User: The target is an ABM domain-containing protein from Micromonosporaceae: MLTLINEFTVTGDVDEFLAVLEDFNKYMSTQPGSGGYRLLRSTRRPGVFVELADWESAEAHQAAVRSEGFLPLVARLRPLVEKSVPDLYETLRVEETVAG
The starting antibody Fv, numbered sequentially along each chain, is: VH: EVQLQESGPSLVKPSQTLSLTCSVTGDAFTWDLLSWIRKFPGNKLEYMGYIILEDITHYHPSLKSRISITRDTSKNQYYLQLNSVTTEDTATYYCASLFDGVWGAGTTVTVSS VL: DIVLTQSPATLSVTPGDSVSLSCRASQSIKKLLHWYQQKSHESPRLLIKYNGKLASGIPSRFSGSGSGTDFTLSINSVETEDFGMYFCQQFYTADLTFGGGTKLEIK
Where do they meet?

Advisor: On helical target residues from Gln62 to Pro79 and strand residues Val81, Ser84 and Pro86. All structures and binding effects here are computed predictions, not measurements. Antibody residues carry a chain label; unlabelled residues are the target's. The starting design is our initial baseline.

User: What about heavy-chain p.Asp100Glu / light-chain p.Leu32Ile/p.Tyr50Asn?

Advisor: The original residues contact Arg78, Pro72 with Ala75, and Pro79, respectively. The mutant ranks worse. The Arg78 salt bridge survives, so thinner packing on Ala75 and Pro79 may be responsible.

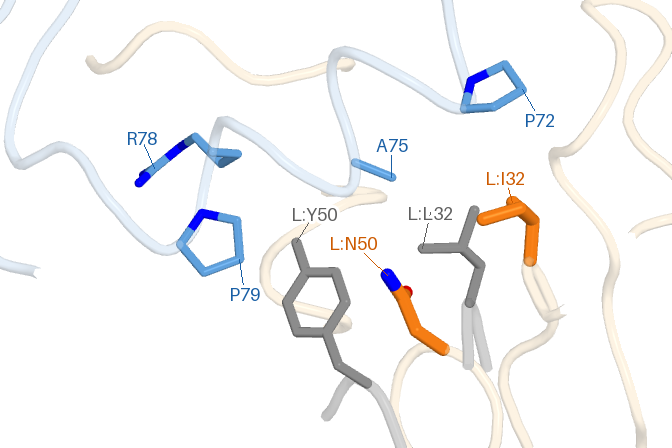
Light-chain p.Leu32Ile/p.Tyr50Asn, old side chains gray and new orange, with target Pro72, Ala75 and Pro79 in blue. Only one of the repeated predictions is pictured each time, with dashes for its possible hydrogen bonds; the text goes by what most predictions agree on, which may be fewer bonds.

User: And heavy-chain p.Ile56Ala/p.Phe99Tyr / light-chain p.Leu96Phe?

Advisor: Isoleucine touches Gln62 and Val65, phenylalanine covers Leu71, Val74 and Ala75, and leucine grazes Leu71. This ranks far worse. The antibody shifts, and tyrosine hydrogen-bonds to Ala75's backbone, leaving Leu71 and Val74. Its hydroxyl may suit that nonpolar patch poorly.

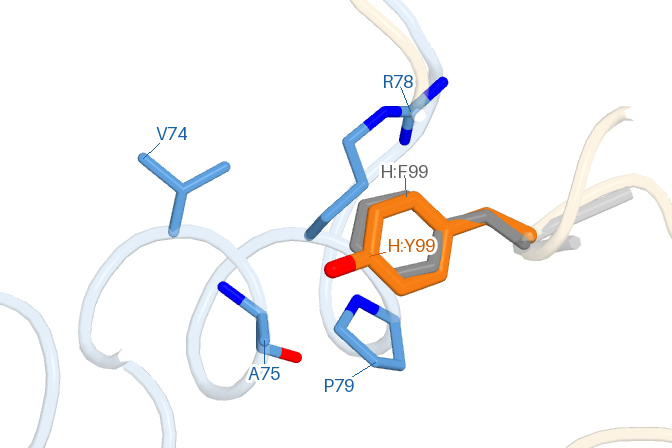
Heavy-chain p.Phe99Tyr near Ala75, Arg78 and Pro79, with the old binder overlaid on the new pose.

User: Heavy-chain p.Phe29Ser/p.Thr57Ile / light-chain p.Phe91Leu?

Advisor: Heavy-chain Phe29 meets Arg78, Val81 and Ser84, threonine's backbone bonds to Arg66, and light-chain Phe91 touches Ala75. Affinity is expected to fall sharply. Serine meets Lys83 instead, while the Arg66 and Ala75 contacts fade, possibly loosening both chains.

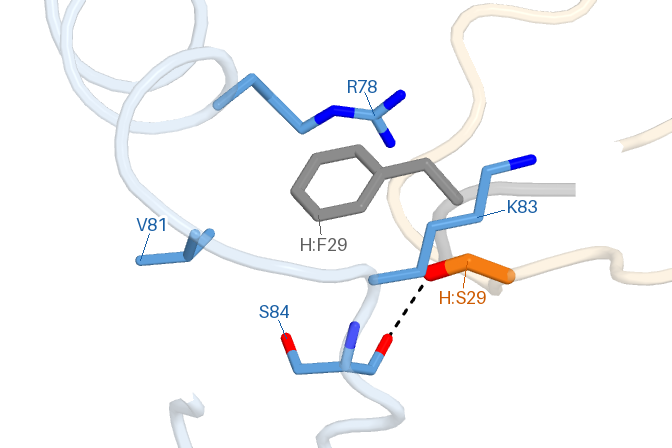
Heavy-chain p.Phe29Ser near Arg78, Val81, Lys83 and Ser84.

User: Heavy-chain p.Trp31Leu/p.Ile52Thr / light-chain p.Thr93Ser?

Advisor: Tryptophan covers Phe70, Val74 and Pro86 and hydrogen-bonds to Ser84; the others skim Val65, Phe70 and Leu71. This ranks far worse. The pose shifts and neither new heavy-chain residue holds a contact, though no single culprit emerges.

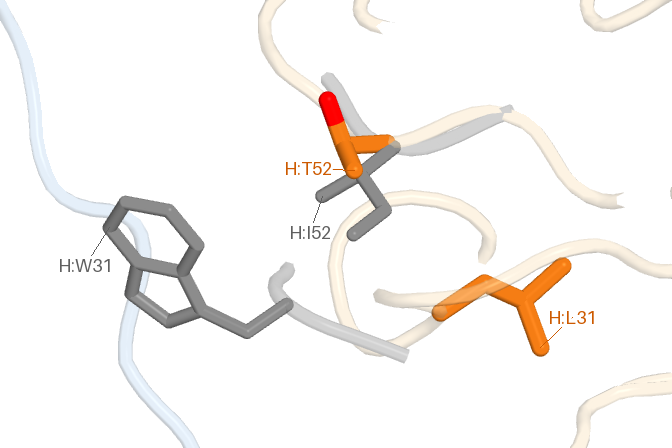
Heavy-chain p.Trp31Leu/p.Ile52Thr, with the old binder overlaid on the new pose.

User: Heavy-chain p.Leu33Tyr/p.Ile56Phe / light-chain p.Tyr92His?

Advisor: The originals touch Leu71, Gln62 with Val65, and Pro72. The replacements are predicted to destabilize the complex greatly. Phenylalanine reaches Gln62 and Arg66 in a shifted pose, while the others only brush the target. Added bulk may crowd the helical surface.

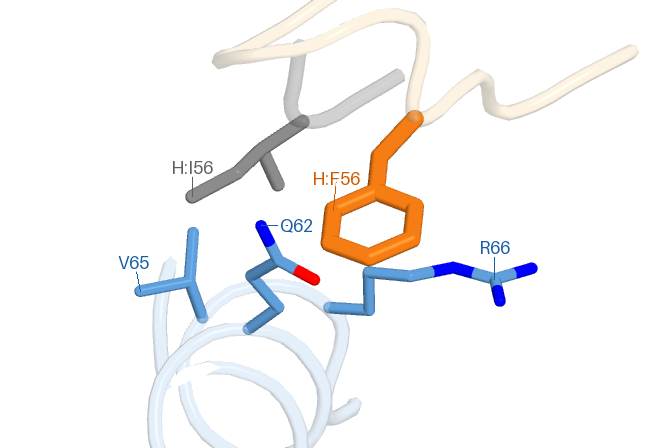
Heavy-chain p.Ile56Phe near Gln62, Val65 and Arg66.

User: Heavy-chain p.Trp31Leu/p.Glu54Leu / light-chain p.Leu96Ile?

Advisor: Tryptophan spans helix and strand, glutamate has no stable partner, and light-chain Leu96 grazes Leu71. This ranks better and becomes the baseline. Heavy-chain Leu31 nestles among Val74, Leu77, Arg78, Val81 and Ser84, and heavy-chain Leu54 reaches Leu88, although heavy-chain Phe29 disengages. Nonpolar packing probably helps, but heavy-chain Leu31 makes no steady contact in the earlier mutant, so context appears important.

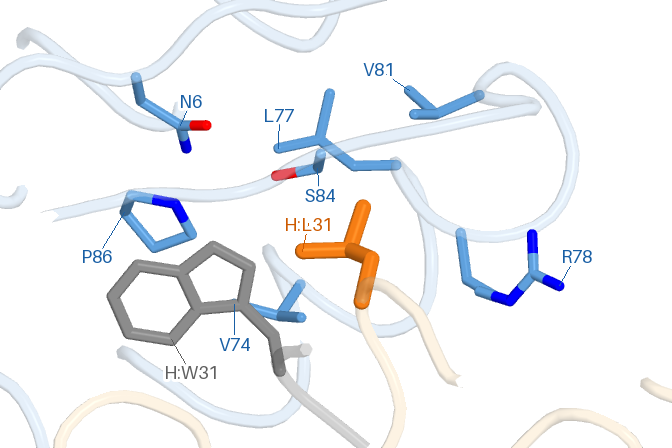
Heavy-chain p.Trp31Leu near Val74, Leu77, Arg78, Val81 and Ser84.

User: Heavy-chain p.Leu54Arg / light-chain p.Thr93Leu/p.Ile96Tyr?

Advisor: Heavy-chain Leu54 touches Leu88; the others skim Leu71. This ranks far worse. The antibody cannot be placed reliably, so contacts offer no explanation.

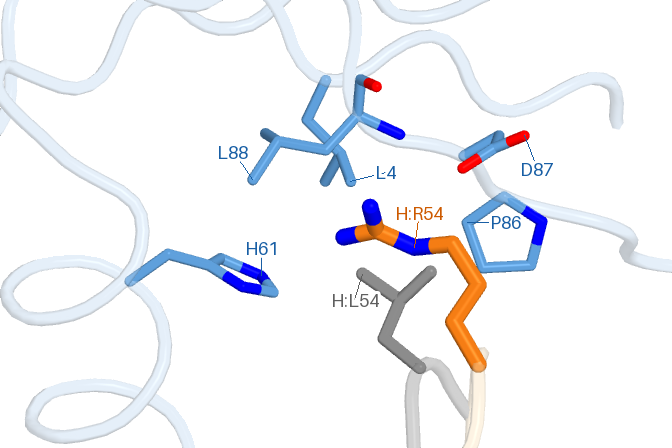
Heavy-chain p.Leu54Arg, overlaid on the baseline pose near Asp87 and Leu88.

User: Heavy-chain p.Leu53Glu/p.Leu54His/p.Phe99Pro?

Advisor: The leucines meet Pro86 and Leu88; phenylalanine covers Leu71, Val74, Ala75 and Arg78. This is expected to reduce affinity greatly. No dependable pose emerges, perhaps because hydrophobic packing disappears on both strand and helix.

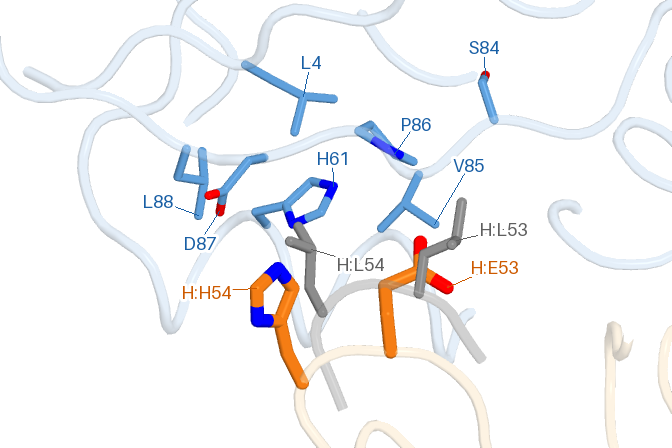
Heavy-chain p.Leu53Glu/p.Leu54His near Pro86, Asp87 and Leu88.

User: Heavy-chain p.Thr30His/p.Leu31Val / light-chain p.Thr93Leu?

Advisor: Heavy-chain Thr30 hydrogen-bonds to Arg78 and Ser84, heavy-chain Leu31 sits between helix and strand, and light-chain Thr93 grazes Leu71. The mutant ranks worse. Histidine and the new leucine touch lightly, and valine only bonds to Lys83 through its backbone. Valine may be too short to fill the space.

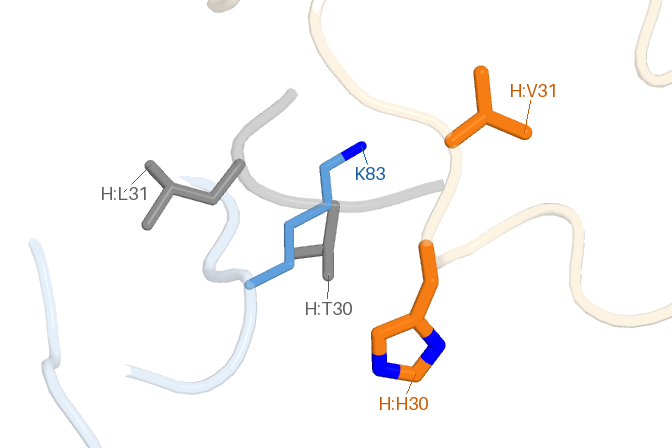
Heavy-chain p.Thr30His/p.Leu31Val near Lys83, with the old binder overlaid on the new pose.

User: Heavy-chain p.Leu54Tyr / light-chain p.Tyr50Arg/p.Lys53Arg?

Advisor: Leucine meets Leu88, light-chain Tyr50 holds Ala75 and Pro79, and lysine brushes Pro79. Strong destabilization is predicted. The new tyrosine bonds to His61, and light-chain Arg50 to Thr11 and Pro79, but the shifted pose costs heavy-chain Leu31 some packing, apparently a poor trade.

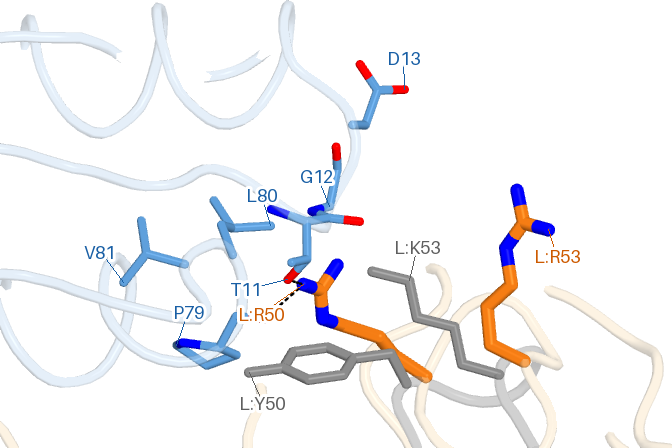
Light-chain p.Tyr50Arg/p.Lys53Arg near Thr11 and Pro79, with the old binder overlaid on the new pose.

User: Heavy-chain p.Phe99Gln / light-chain p.Tyr92Phe/p.Ile96Tyr?

Advisor: The originals cover the Val74 patch, touch Pro72 and skim Leu71. This ranks far worse. The antibody sits differently, with light-chain Tyr96 on Ala75 and glutamine merely brushing Arg78 and the strand, suggesting a lost hydrophobic anchor.

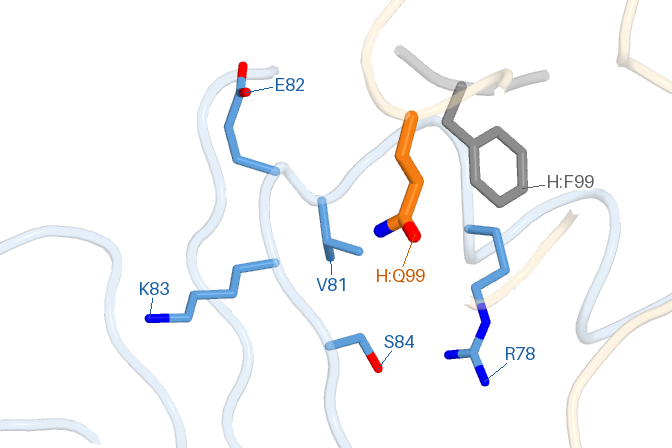
Heavy-chain p.Phe99Gln near Arg78, Val81 and Lys83, with the old binder overlaid on the new pose.

User: Light-chain p.Leu32Phe/p.Phe91Tyr/p.Tyr92Glu?

Advisor: Light-chain Leu32 and Tyr92 touch Pro72; light-chain Phe91 meets Ala75. This is expected to reduce affinity. The new phenylalanine adds Ala75 and Arg76, but glutamate only skims Glu68 and Pro72. Lost ring packing or charge repulsion may outweigh the gain.

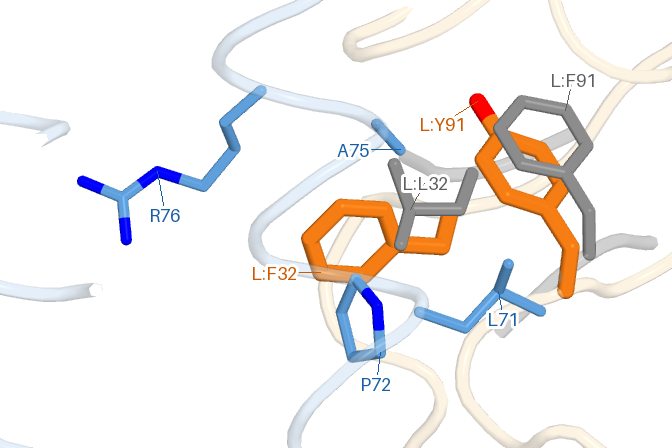
Light-chain p.Leu32Phe/p.Phe91Tyr near Pro72, Ala75 and Arg76.

User: Heavy-chain p.Leu33Ala/p.Leu54Pro/p.Phe99Leu?

Advisor: These positions cover Leu71, Leu88 and the Val74 patch. The mutant ranks far worse. Its placement is uncertain; smaller side chains may underfill the interface, and proline may distort its loop.

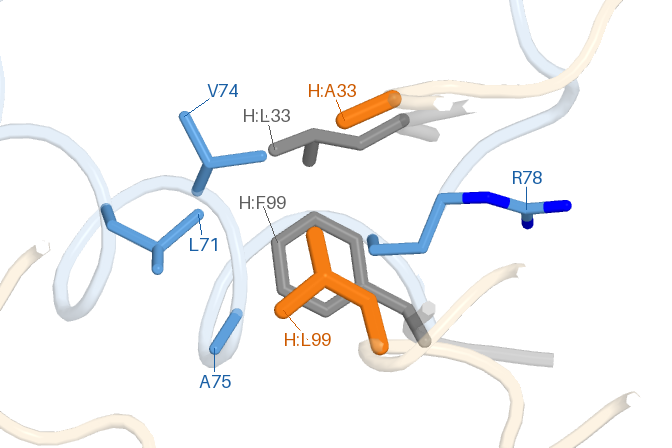
Heavy-chain p.Leu33Ala/p.Phe99Leu near Leu71, Val74, Ala75 and Arg78.

User: Heavy-chain p.Leu54Gln/p.Thr57Ser / light-chain p.Leu32Phe?

Advisor: The originals contact Leu88, Arg66 and Pro72. This is predicted to destabilize the complex. Serine keeps the backbone bond and phenylalanine adds packing, but glutamine finds no lasting partner, making lost Leu88 contact a plausible cause.

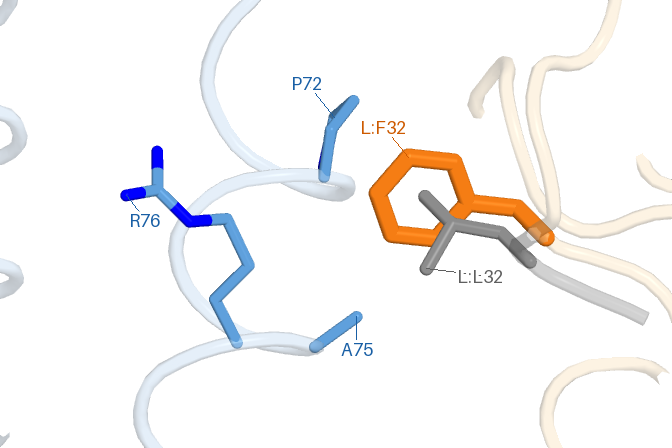
Light-chain p.Leu32Phe near Pro72, Ala75 and Arg76.

User: Heavy-chain p.Leu54Arg/p.Ile56Arg / light-chain p.Leu32Ile?

Advisor: The leucines touch Leu88 and Pro72; heavy-chain Ile56 meets Gln62, Val65 and Arg66. Expected affinity drops steeply. No trustworthy pose appears, so repulsion near Arg66 is only a guess.

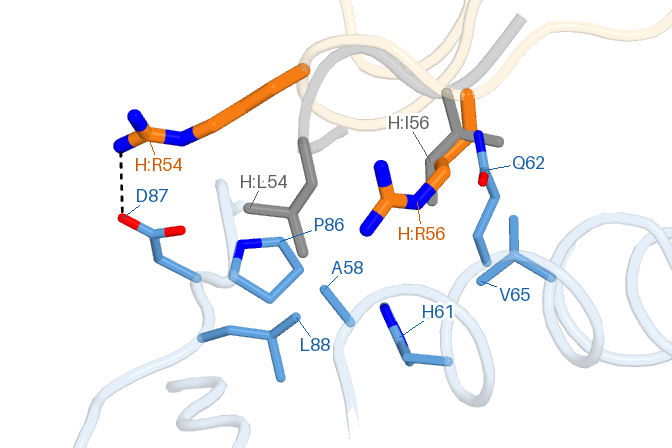
Heavy-chain p.Leu54Arg/p.Ile56Arg near Gln62, Val65 and Leu88.

User: Heavy-chain p.Leu31Gln/p.Leu33Val/p.Ile56Gln?

Advisor: The originals pack between helix and strand, against Leu71, and around Val65. This ranks far worse. The glutamines hydrogen-bond to Ser84 and Arg66, but heavy-chain Gln31 abandons Val74, Leu77 and Val81, and valine scarcely reaches Leu71. Polar bonds seemingly cannot replace that packing.

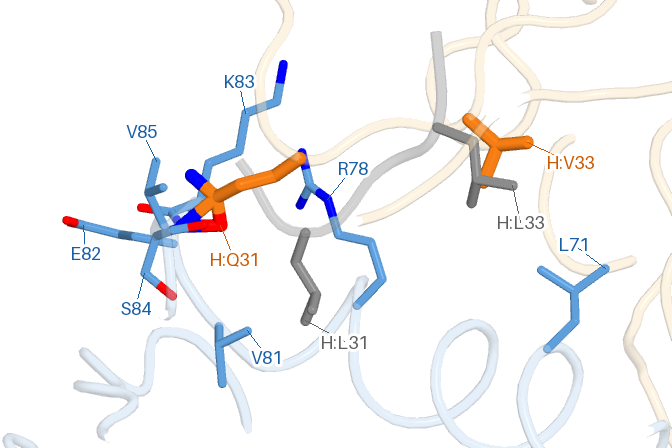
Heavy-chain p.Leu31Gln/p.Leu33Val near Leu71, Lys83 and Ser84.

User: Heavy-chain p.Phe29His/p.Thr30Ala / light-chain p.Thr93Leu?

Advisor: Phenylalanine lacks a steady partner, heavy-chain Thr30 contacts Arg78, Lys83 and Ser84, and light-chain Thr93 grazes Leu71. This is expected to enhance affinity and becomes the baseline. Histidine hydrogen-bonds to Arg78 and the Val81 and Glu82 backbones, alanine meets Ser84 and Pro86, and leucine reaches Glu68. Heavy-chain Asp32 gains a salt bridge to Arg78. This polar network plausibly helps, though no replacement is tested alone.

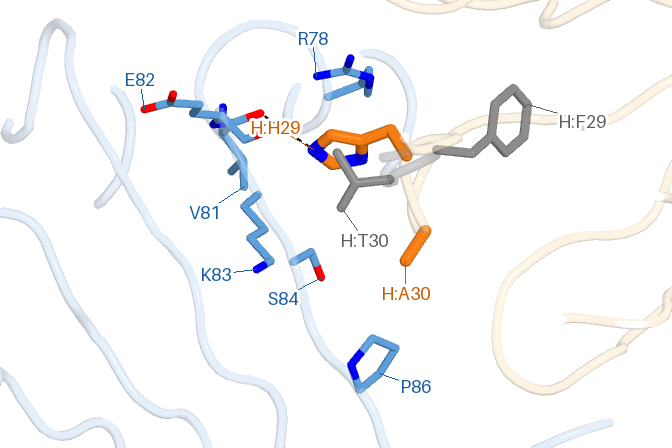
Heavy-chain p.Phe29His/p.Thr30Ala near Arg78, Val81, Glu82 and Ser84.

User: Heavy-chain p.His58Ile / light-chain p.Gly52Asn/p.Leu93Ser?

Advisor: Only the leucine has a steady partner, Glu68. The mutant ranks about the same, so the baseline stays. Isoleucine gains Arg66, asparagine stays unengaged and serine loses Glu68; gain and loss may cancel.

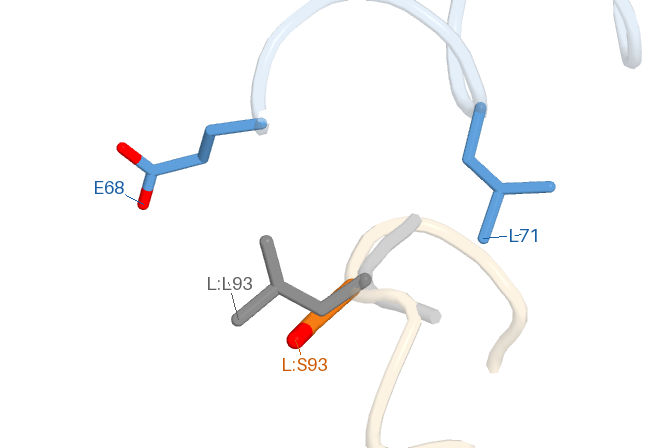
Light-chain p.Leu93Ser near Glu68 and Leu71.

User: Which design is best overall?

Advisor: The one carrying heavy-chain p.Phe29His/p.Thr30Ala/p.Trp31Leu/p.Glu54Leu / light-chain p.Thr93Leu/p.Leu96Ile. It ranks far better than the start, with a confidently predicted interface: VH: EVQLQESGPSLVKPSQTLSLTCSVTGDAHALDLLSWIRKFPGNKLEYMGYIILLDITHYHPSLKSRISITRDTSKNQYYLQLNSVTTEDTATYYCASLFDGVWGAGTTVTVSS VL: DIVLTQSPATLSVTPGDSVSLSCRASQSIKKLLHWYQQKSHESPRLLIKYNGKLASGIPSRFSGSGSGTDFTLSINSVETEDFGMYFCQQFYLADITFGGGTKLEIK

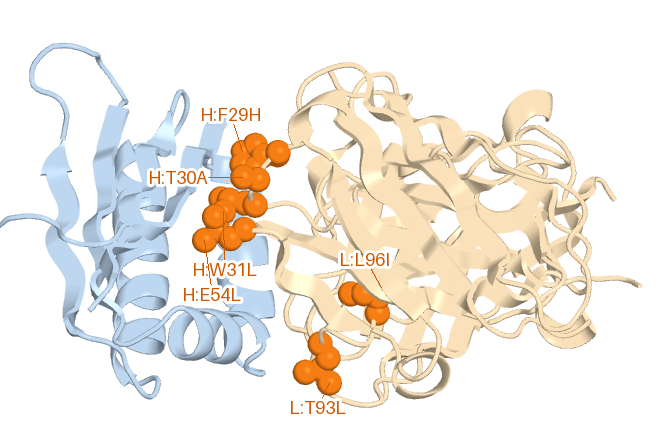
The final complex, target pale blue and binder pale orange, with side chains that differ from the start as orange spheres.

User: What does this target want?

Advisor: The predictions favor a hydrophobic core, with heavy-chain Leu31 between helix and strand, heavy-chain Phe99 over Leu71, Val74 and Ala75, and aliphatic side chains at heavy-chain positions 33, 54 and 56. Light-chain aromatics at 50, 91 and 92 cover Pro79, Ala75 and Pro72. Around Arg78, they favor hydrogen bonds from heavy-chain His29, a small neighbor at heavy-chain position 30, and salt bridges from heavy-chain Asp32 and Asp100.

They disfavor polar or smaller substitutes in that core, arginine at heavy-chain 54 or 56, and removing those light-chain rings. Because the replacements come in groups, each preference remains an inference.